# Mutating a minibinder against an RloB family protein

A leucine stands out among the lysines, arginines and glutamates near the N-terminus of the target, an RloB family protein. The binding site combines this long, charged loop with other loops and neighboring strands. All effects on binding described here come from computed structures and have not been measured at the bench.

Target sequence: MARHQPGKKKKREKRLPEPSSYLIASEGKRTEVLYFDGFKDEINERFKGSIQSYEIETHGVGKETLRVIEDIVEYSRRLPILYENIWAVFDKDDFPKDDFDNAIYKAKELDINVAWSNECFELWYLLHFSYSQSALHRDVISEKLDLEFNRLKLGKYDKTSPEIYYILKPKIRTAIKNAQRLDEQTDCSLPPSKRNPNTMVYKLASELLDILERPQ

The binder has 63 residues, arranged as four strands and a helix.

Starting design: SNELELTVETERGRILIIVYDIDEGILSIYKDDNKRPLKRYPMSEEEGKDLLKRIMKEVEENR

The predicted pose of the binder on its target:
């Protein structure tokens, strides 16, 4: 009947920050996993022993087929942790023909978020250094990354380097801005396979960055 | 099993059940009526008791 009055007259309640759990499942077993492991490791270290609770897990699926989404669901069900935020990470250029769009639509049906890239995940890396609307082949992106890494005195771009996250971290806000700008300029009435270049990785990266930057 | 348990509210009004399993040395955090925890973390008995104590002080009312 009568409601407890909110505010500070009779009592003050302290409450815990909202916990979060993320499963980040990528089609590839190396490149994307190594990158997102950087977020996982930084968040785990920052909130070690904290009353704030963030659980980040990465998993490489290893096959790019329409079954990737069903495999992610099956995997998540066997885990001892309930992951409230499931993200699939995959590239258009790794899928046969129509499987890319169908995998994205299937994920939506199963309430799985997708950080897709057209044509490839390395577009997300390139956007850390420059804005480009050009539909670039993966080899061209790699060449541009080689130049940028050389300017940083880091040698050539190596997609298998465990250091990629840390190398790119100082430019992550630039990458988010560039990717968002690119996404806003795409024709969203087209299916994802027809939206080239584009990457949704910035949406996942923004969420993880927000967690990482929360005050303690 | 031999457990310590604390029930608290989040800033968004959700219920957390925080359980330290003394026998396994595992801290678990459950939200609402979910059967699986959102976090499982190994802790010594001293660490687990201290964390629950710190959480209790953080949310306790002065009465």
């Amino acid at each position: 009947m009568a409601r407890h009055q909110p505010g500070k007259k009779k009592k003050r309640e302290k409450r815990l920050p909202e916990p979060s759990s993320y499963l980040i499942a990528s089609e590839g077993k190396r490149t994307e996993v190594l990158y997102f492991d950087g977020f996982k490791d930084e968040i785990n270290e920052r909130f070690k022993g904290s009353i704030q609770s963030y659980e980040i897990e990465t998993h490489g699926v290893g096959k790019e087929t329409l079954r990737v989404i069903e495999d992610i669901v099956e995997y998540s069900r066997r885990l001892p942790i309930l992951y409230e935020n499931i993200w699939a990470v995959f590239d258009k250029d790794d899928f046969p023909k129509d499987d890319f769009d169908n995998a994205i639509y299937k994920a939506k049906e199963l309430d799985i978020n997708v950080a897709w890239s057209n044509e490839c995940f390395e577009l997300w890396y390139l956007l850390h250094f420059s804005y480009s609307q050009s539909a670039l082949h993966r080899d061209v992106i790699s060449e541009k990354l080689d130049l940028e890494f050389n300017r940083l005195k880091l040698g050539k771009y190596d997609k298998t380097s465990p250091e990629i996250y840390y190398i790119l971290k100082p430019k992550i806000r630039t990458a988010i801005k560039n990717a968002q700008r690119l996404d806003e300029q795409t024709d969203c009435s087209l299916p994802p396979s027809k939206r080239n270049p584009n990457t949704m990785v910035y949406k996942l990266a923004s969420e993880l960055l927000d967690i990482l930057e929360r005050p303690q | 099993s031999n457990e310590l348990e604390l029930t608290v509210e989040t800033e968004r009004g959700r219920i957390l059940i925080i359980v330290y399993d003394i026998d396994e040395g595992i801290l678990s955090i459950y939200k609402d009526d979910n059967k699986r925890p959102l976090k499982r973390y190994p802790m010594s008995e001293e660490e687990g008791k201290d964390l629950l104590k710190r959480i209790m002080k953080e949310v306790e009312e002065n009465r």

## Candidate 1: p.Arg54Tyr

The mutation p.Arg54Tyr, in the binder's helix, has a negative predicted effect relative to the starting design. Arginine hydrogen-bonds to the backbone of target Gly49. Tyrosine instead rests against target Ile51, which loses its contact with binder Glu58. The new packing apparently fails to repay these losses, and Arg54 stays.

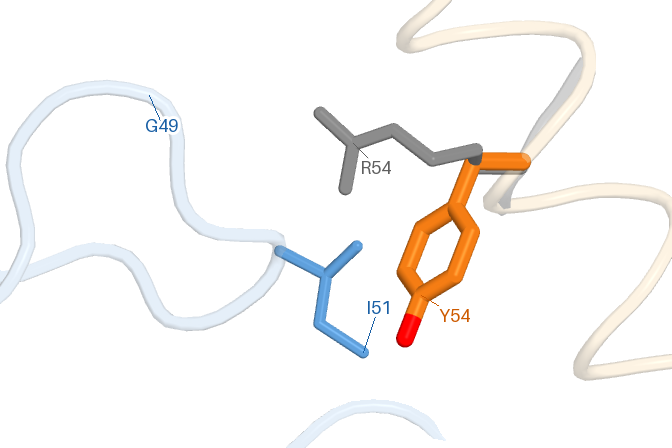
Binder p.Arg54Tyr near target Gly49 and Ile51, with the old side chain gray, the new one orange and target residues blue. Here and below, any dashes link polar atoms that lie close in one sampled model; some don't hold up in repeat predictions, and the text doesn't count them.

## Candidate 2: p.Glu11Asp

For p.Glu11Asp, in the loop after the first strand, the predicted effect is neutral. Glutamate lies along target Arg15, Leu16 and Pro17. The shorter aspartate keeps the Pro17 contact and the main-chain hydrogen bond with Leu16. It also bonds to the backbone of target Glu18, but repulsion between the two acids may cancel that gain. Glu11 is retained.

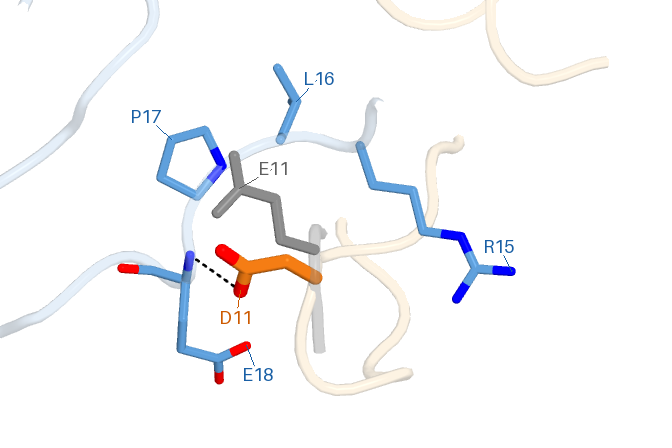
Binder p.Glu11Asp beside target Arg15 to Glu18.

## Candidate 3: p.Arg36Tyr

A strongly negative predicted effect follows p.Arg36Tyr, in the loop before the fourth strand. Arginine donates hydrogen bonds to the backbone of target Ser76, Leu79 and Ile81 while lying against Ile81 and Leu82. Tyrosine touches only target Pro80 and is rejected. Its rigid ring probably cannot replace a flexible, positive side chain among backbone carbonyls.

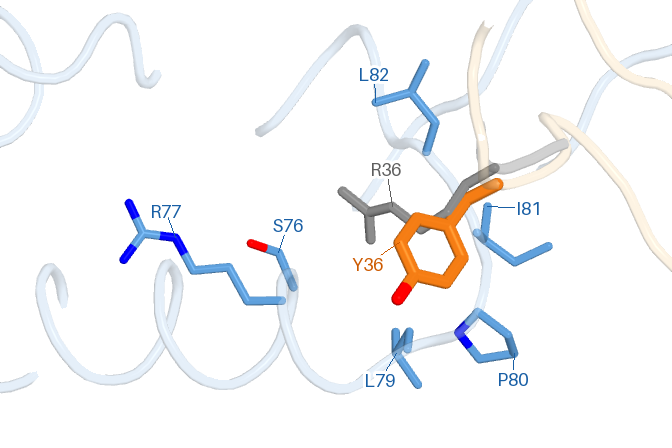
Binder p.Arg36Tyr with target Ser76, Arg77 and Leu79 to Leu82.

## Candidate 4: p.Arg36Lys

At the same position, p.Arg36Lys is neutral in its predicted effect. Lysine preserves the packing against target Ile81 and Leu82 and the bond to Leu79, exchanging the other backbone partners for Arg77. Together with the tyrosine result, this suggests that the site suits a long, positively charged hydrogen-bond donor. The starting design remains the best so far.

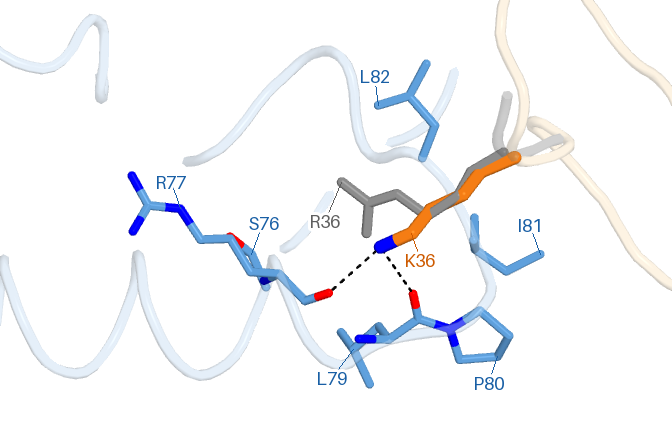
Binder p.Arg36Lys with target Ser76, Arg77 and Leu79 to Leu82.

## Candidate 5: p.Pro37Val

One residue further along this loop, p.Pro37Val has a strongly negative predicted effect. Proline forms a main-chain hydrogen bond with target Leu82, whereas the valine variant cannot be placed reliably on the target. Proline restricts backbone rotation, so it may hold the loop in a shape that fits.

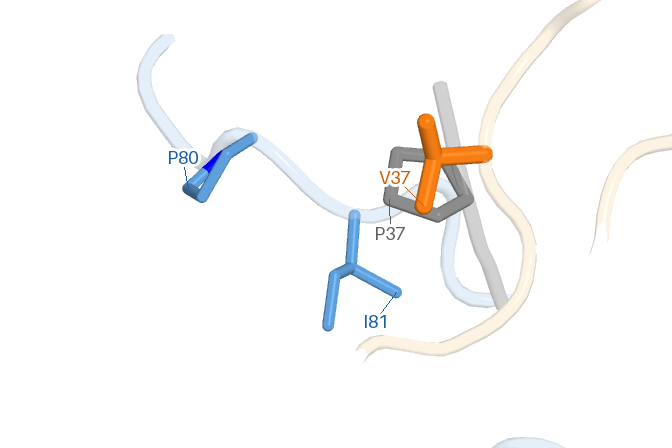
Binder p.Pro37Val near target Pro80 and Ile81.

## Candidate 6: p.Pro37Tyr

The predicted effect of p.Pro37Tyr is also strongly negative. Tyrosine keeps the bond to target Leu82 and adds packing and a main-chain bond with Pro80, so local contacts do not explain the result. Elsewhere, binder Arg14 gains salt bridges to target Glu18 and Glu84, but binder Lys31 loses its bridge to Glu18, and binder Glu11 and Asn34 lose packing on target Leu16 and Leu82, respectively. Both replacements are consistent with a need for proline's rigidity, and Pro37 stays.

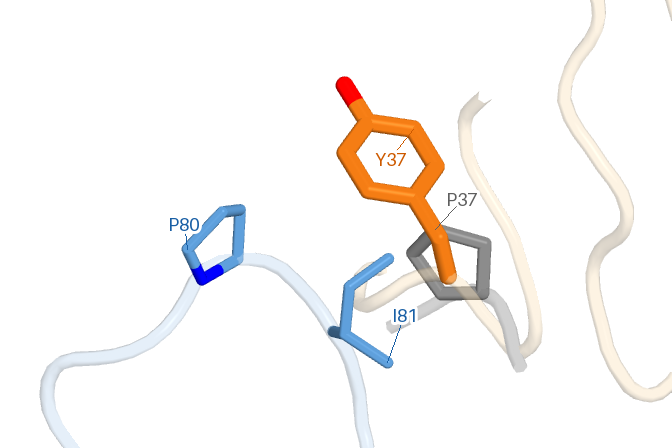
Binder p.Pro37Tyr near target Pro80 and Ile81.

## Candidate 7: p.Leu16Ala

In the binder's second strand, p.Leu16Ala produces a positive predicted effect. The original leucine contacts target Leu16 and Pro19, while alanine only grazes Leu16. Binder Thr10 and Ile29 now meet target Pro19, and binder Arg12 gains a backbone hydrogen bond to target Glu18, although binder Leu38 and Val59 give up some packing. Removing bulk plausibly lets the target loop settle better against the sheet. This becomes the best design so far.

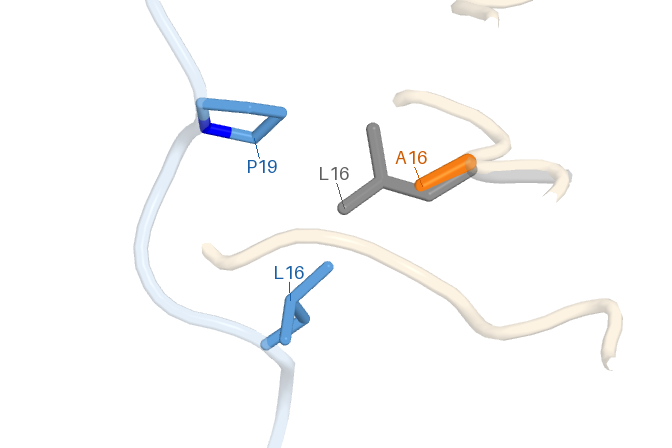
Binder p.Leu16Ala facing target Leu16 and Pro19.

## Candidate 8: p.Ala16Glu

Changing the new alanine, p.Ala16Glu gives a strongly negative predicted effect. Where alanine lightly touches target Leu16, glutamate leaves the complex without a dependable predicted arrangement. A likely reason is that it restores bulk and adds a charge beside nonpolar target Leu16 and Pro19. Ala16 is carried forward.

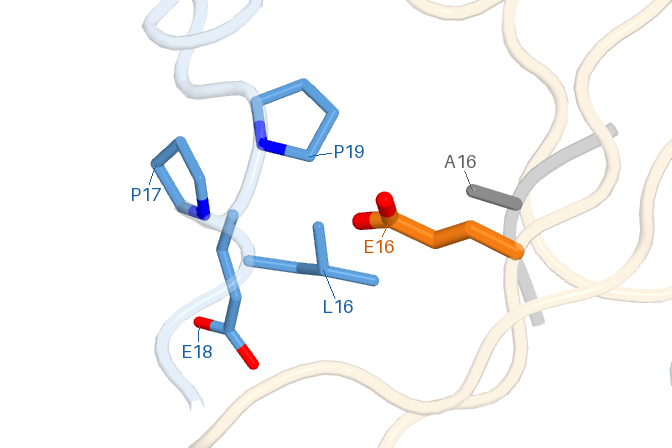
Binder p.Ala16Glu with target Leu16 to Pro19.

## Candidate 9: p.Thr10Arg

With p.Thr10Arg, in the first strand, the predicted effect is strongly negative. Threonine hydrogen-bonds to target Glu18 and fits against Glu18 and Pro19. Arginine might seem a natural partner for that acid, yet no trustworthy binding mode emerges. The space is probably too tight for so long a side chain, and Thr10 is kept.

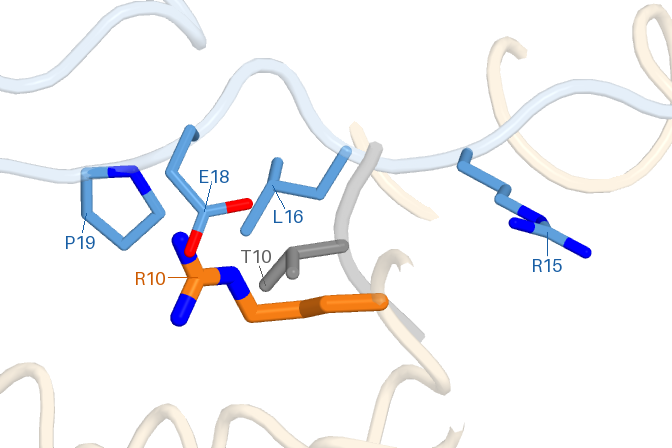
Binder p.Thr10Arg, overlaid on the earlier design's pose, with target Arg15, Leu16, Glu18 and Pro19.

## Candidate 10: p.Leu38Val

The fourth-strand mutation p.Leu38Val has a neutral predicted effect. Leucine contacts target Ser21 and Glu84; valine keeps Glu84 and trades Ser21 for Leu82. One aliphatic side chain seems to serve about as well as the other, and the mutation is not adopted.

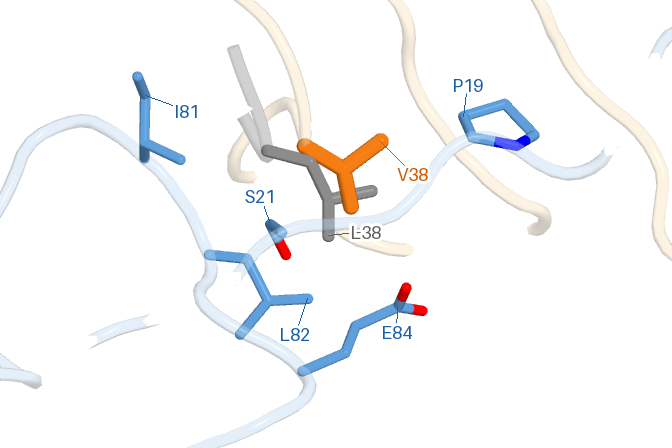
Binder p.Leu38Val among target Pro19, Ser21, Ile81, Leu82 and Glu84.

## Candidate 11: p.Ile55Ser

In the helix, p.Ile55Ser likewise has no appreciable predicted effect. Isoleucine touches target Leu16 and Ile51, whereas serine scarcely reaches Ile51. Binder Ile18 and Ile29 pick up contacts with target Ile51, which may compensate, even as target Pro19 loses some packing and binder Arg54 releases target Gly49. Ile55 remains.

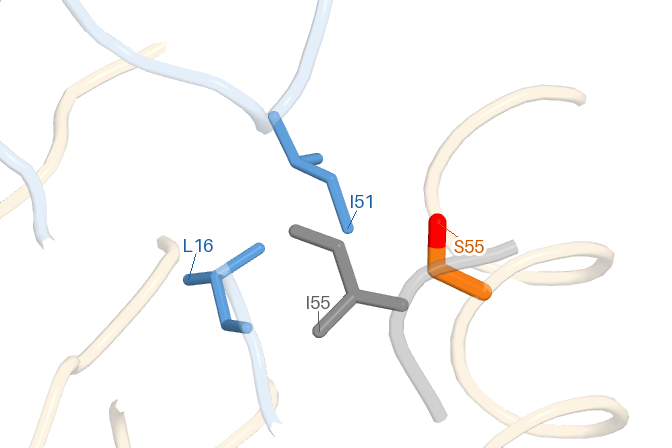
Binder p.Ile55Ser with target Leu16 and Ile51.

## Candidate 12: p.Glu11Ala

Back in the first loop, the predicted effect of p.Glu11Ala is neutral. Alanine loses glutamate's packing along target Arg15 to Pro17, but keeps the main-chain bond with Leu16 and adds a backbone bond to Glu18. This position appears to work mainly through its backbone. The best design so far is unchanged.

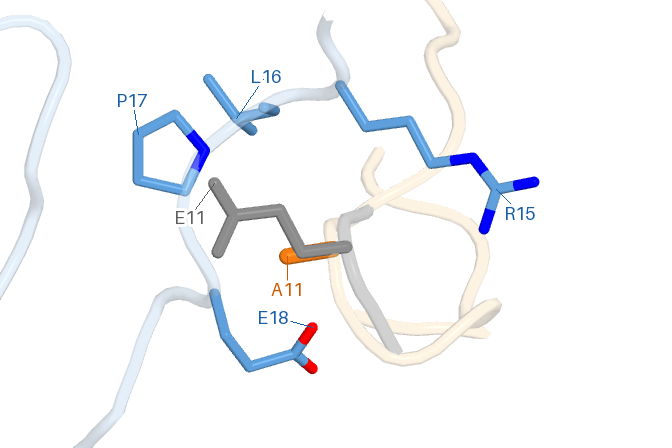
Binder p.Glu11Ala beside target Arg15 to Glu18.

## Candidate 13: p.Tyr41Arg

On the fourth strand, p.Tyr41Arg has a positive predicted effect. Tyrosine only brushes target Lys48, while arginine lies against target Glu55 and forms a salt bridge with it. Binder Lys39 also gains packing on Glu55, though binder Arg40 leaves target Ile81. The benefit probably comes from giving a nearly idle position a charge complementary to the nearby acid. Arg41 joins Ala16 in the best design so far.

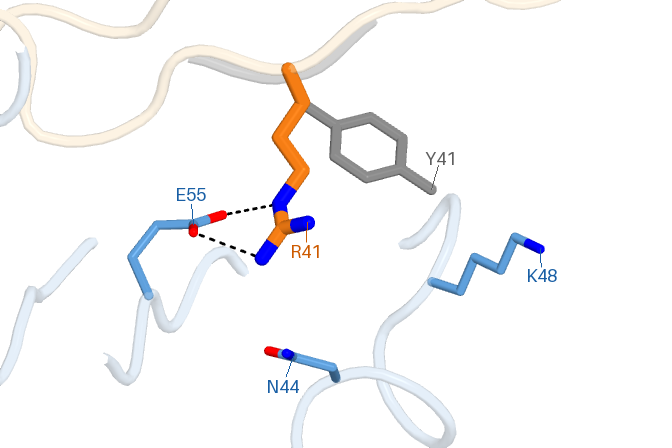
Binder p.Tyr41Arg with target Asn44, Lys48 and Glu55.

## Candidate 14: p.Glu61Ala

Near the end of the helix, p.Glu61Ala is neutral in predicted effect. Neither glutamate nor alanine makes a persistent target contact in this design, which fits the lack of change. Glu61 stays.

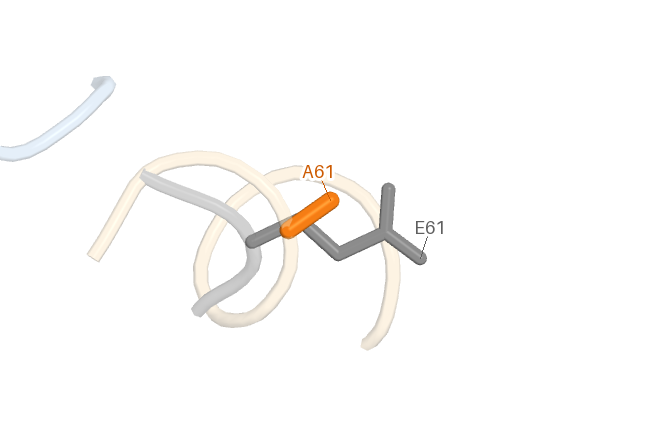
Binder p.Glu61Ala, with no target residue near enough to be drawn.

## Candidate 15: p.Glu11Ala

Repeated with Arg41 present, p.Glu11Ala again has a neutral predicted effect. The packing along target Arg15 to Pro17 disappears, as does that of binder Arg41 on target Glu55, but the main-chain bond to target Leu16 survives. The mutation is not carried forward.

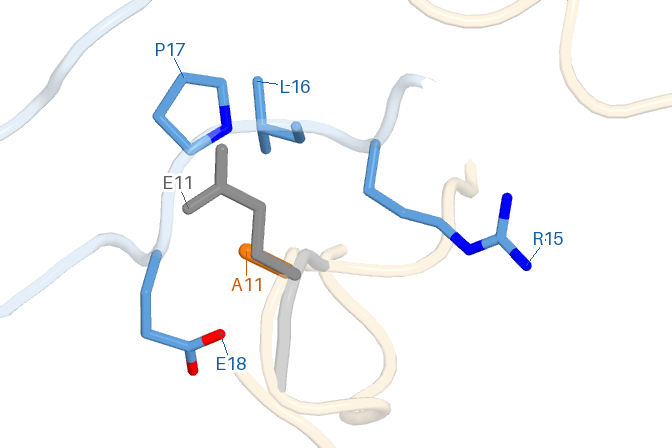
Binder p.Glu11Ala with target Arg15, Leu16, Pro17 and Glu18.

## Candidate 16: p.Glu11Asp

On the same background, the predicted effect of p.Glu11Asp is negligible. Aspartate gives up packing on target Arg15 and Leu16, retains the Pro17 contact and the main-chain bond to Leu16, and reaches the backbone of Glu18. Neighboring contacts around target Glu18 and Pro19 are reshuffled. Every residue tried here preserves the Leu16 bond, which may explain the tolerance. Glu11 is kept.

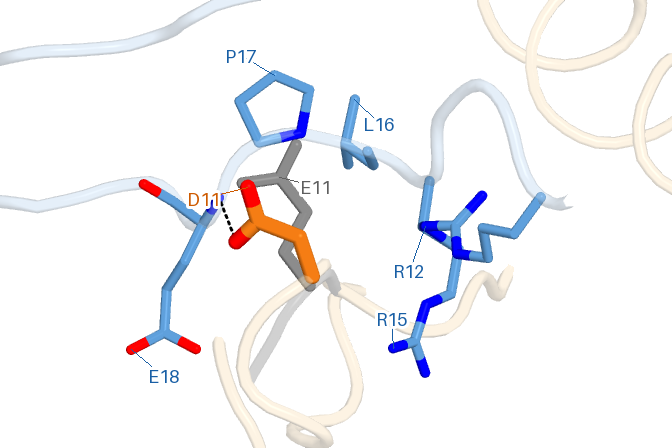
Binder p.Glu11Asp with target Arg12 and Arg15 to Glu18.

## The design carrying p.Leu16Ala/p.Tyr41Arg

The best design overall carries p.Leu16Ala/p.Tyr41Arg. Its interface is modelled with confidence, and the combined predicted effect relative to the start is strongly positive.

Final sequence: SNELELTVETERGRIAIIVYDIDEGILSIYKDDNKRPLKRRPMSEEEGKDLLKRIMKEVEENR

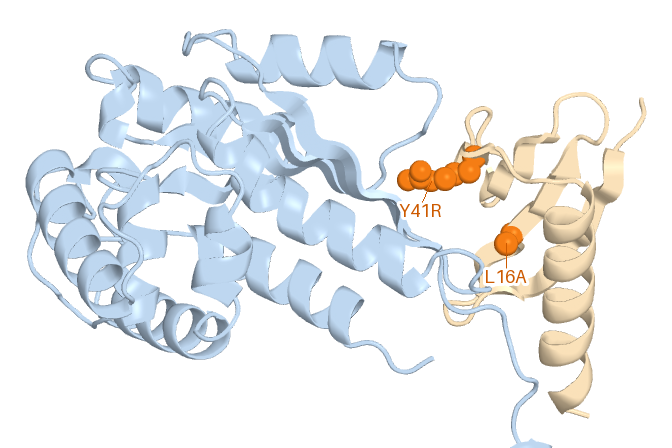
The whole complex, with the target pale blue, the binder pale orange and the side chains of binder Ala16 and Arg41 as orange spheres.

The predictions favor a binder whose residues 9 and 11 pair through their backbones with target Leu16, and whose sheet leaves room for target Glu18 and Pro19. That calls for compact side chains, threonine at binder position 10 and alanine at 16, with long, charged residues avoided at both. Against target Ser76 to Leu82, they favor arginine or lysine at binder position 36 followed by proline at 37; tyrosine at either position, or valine at 37, is costly.

Positive side chains suit the target's acids in the model, with binder Lys31 meeting Glu18 and Glu84, and binder Lys39 and Arg41 meeting Glu55. In the binder's helix, arginine is preferred to tyrosine at position 54. Binder positions 11, 38, 55 and 61 tolerate the smaller side chains tried, with no predicted gain.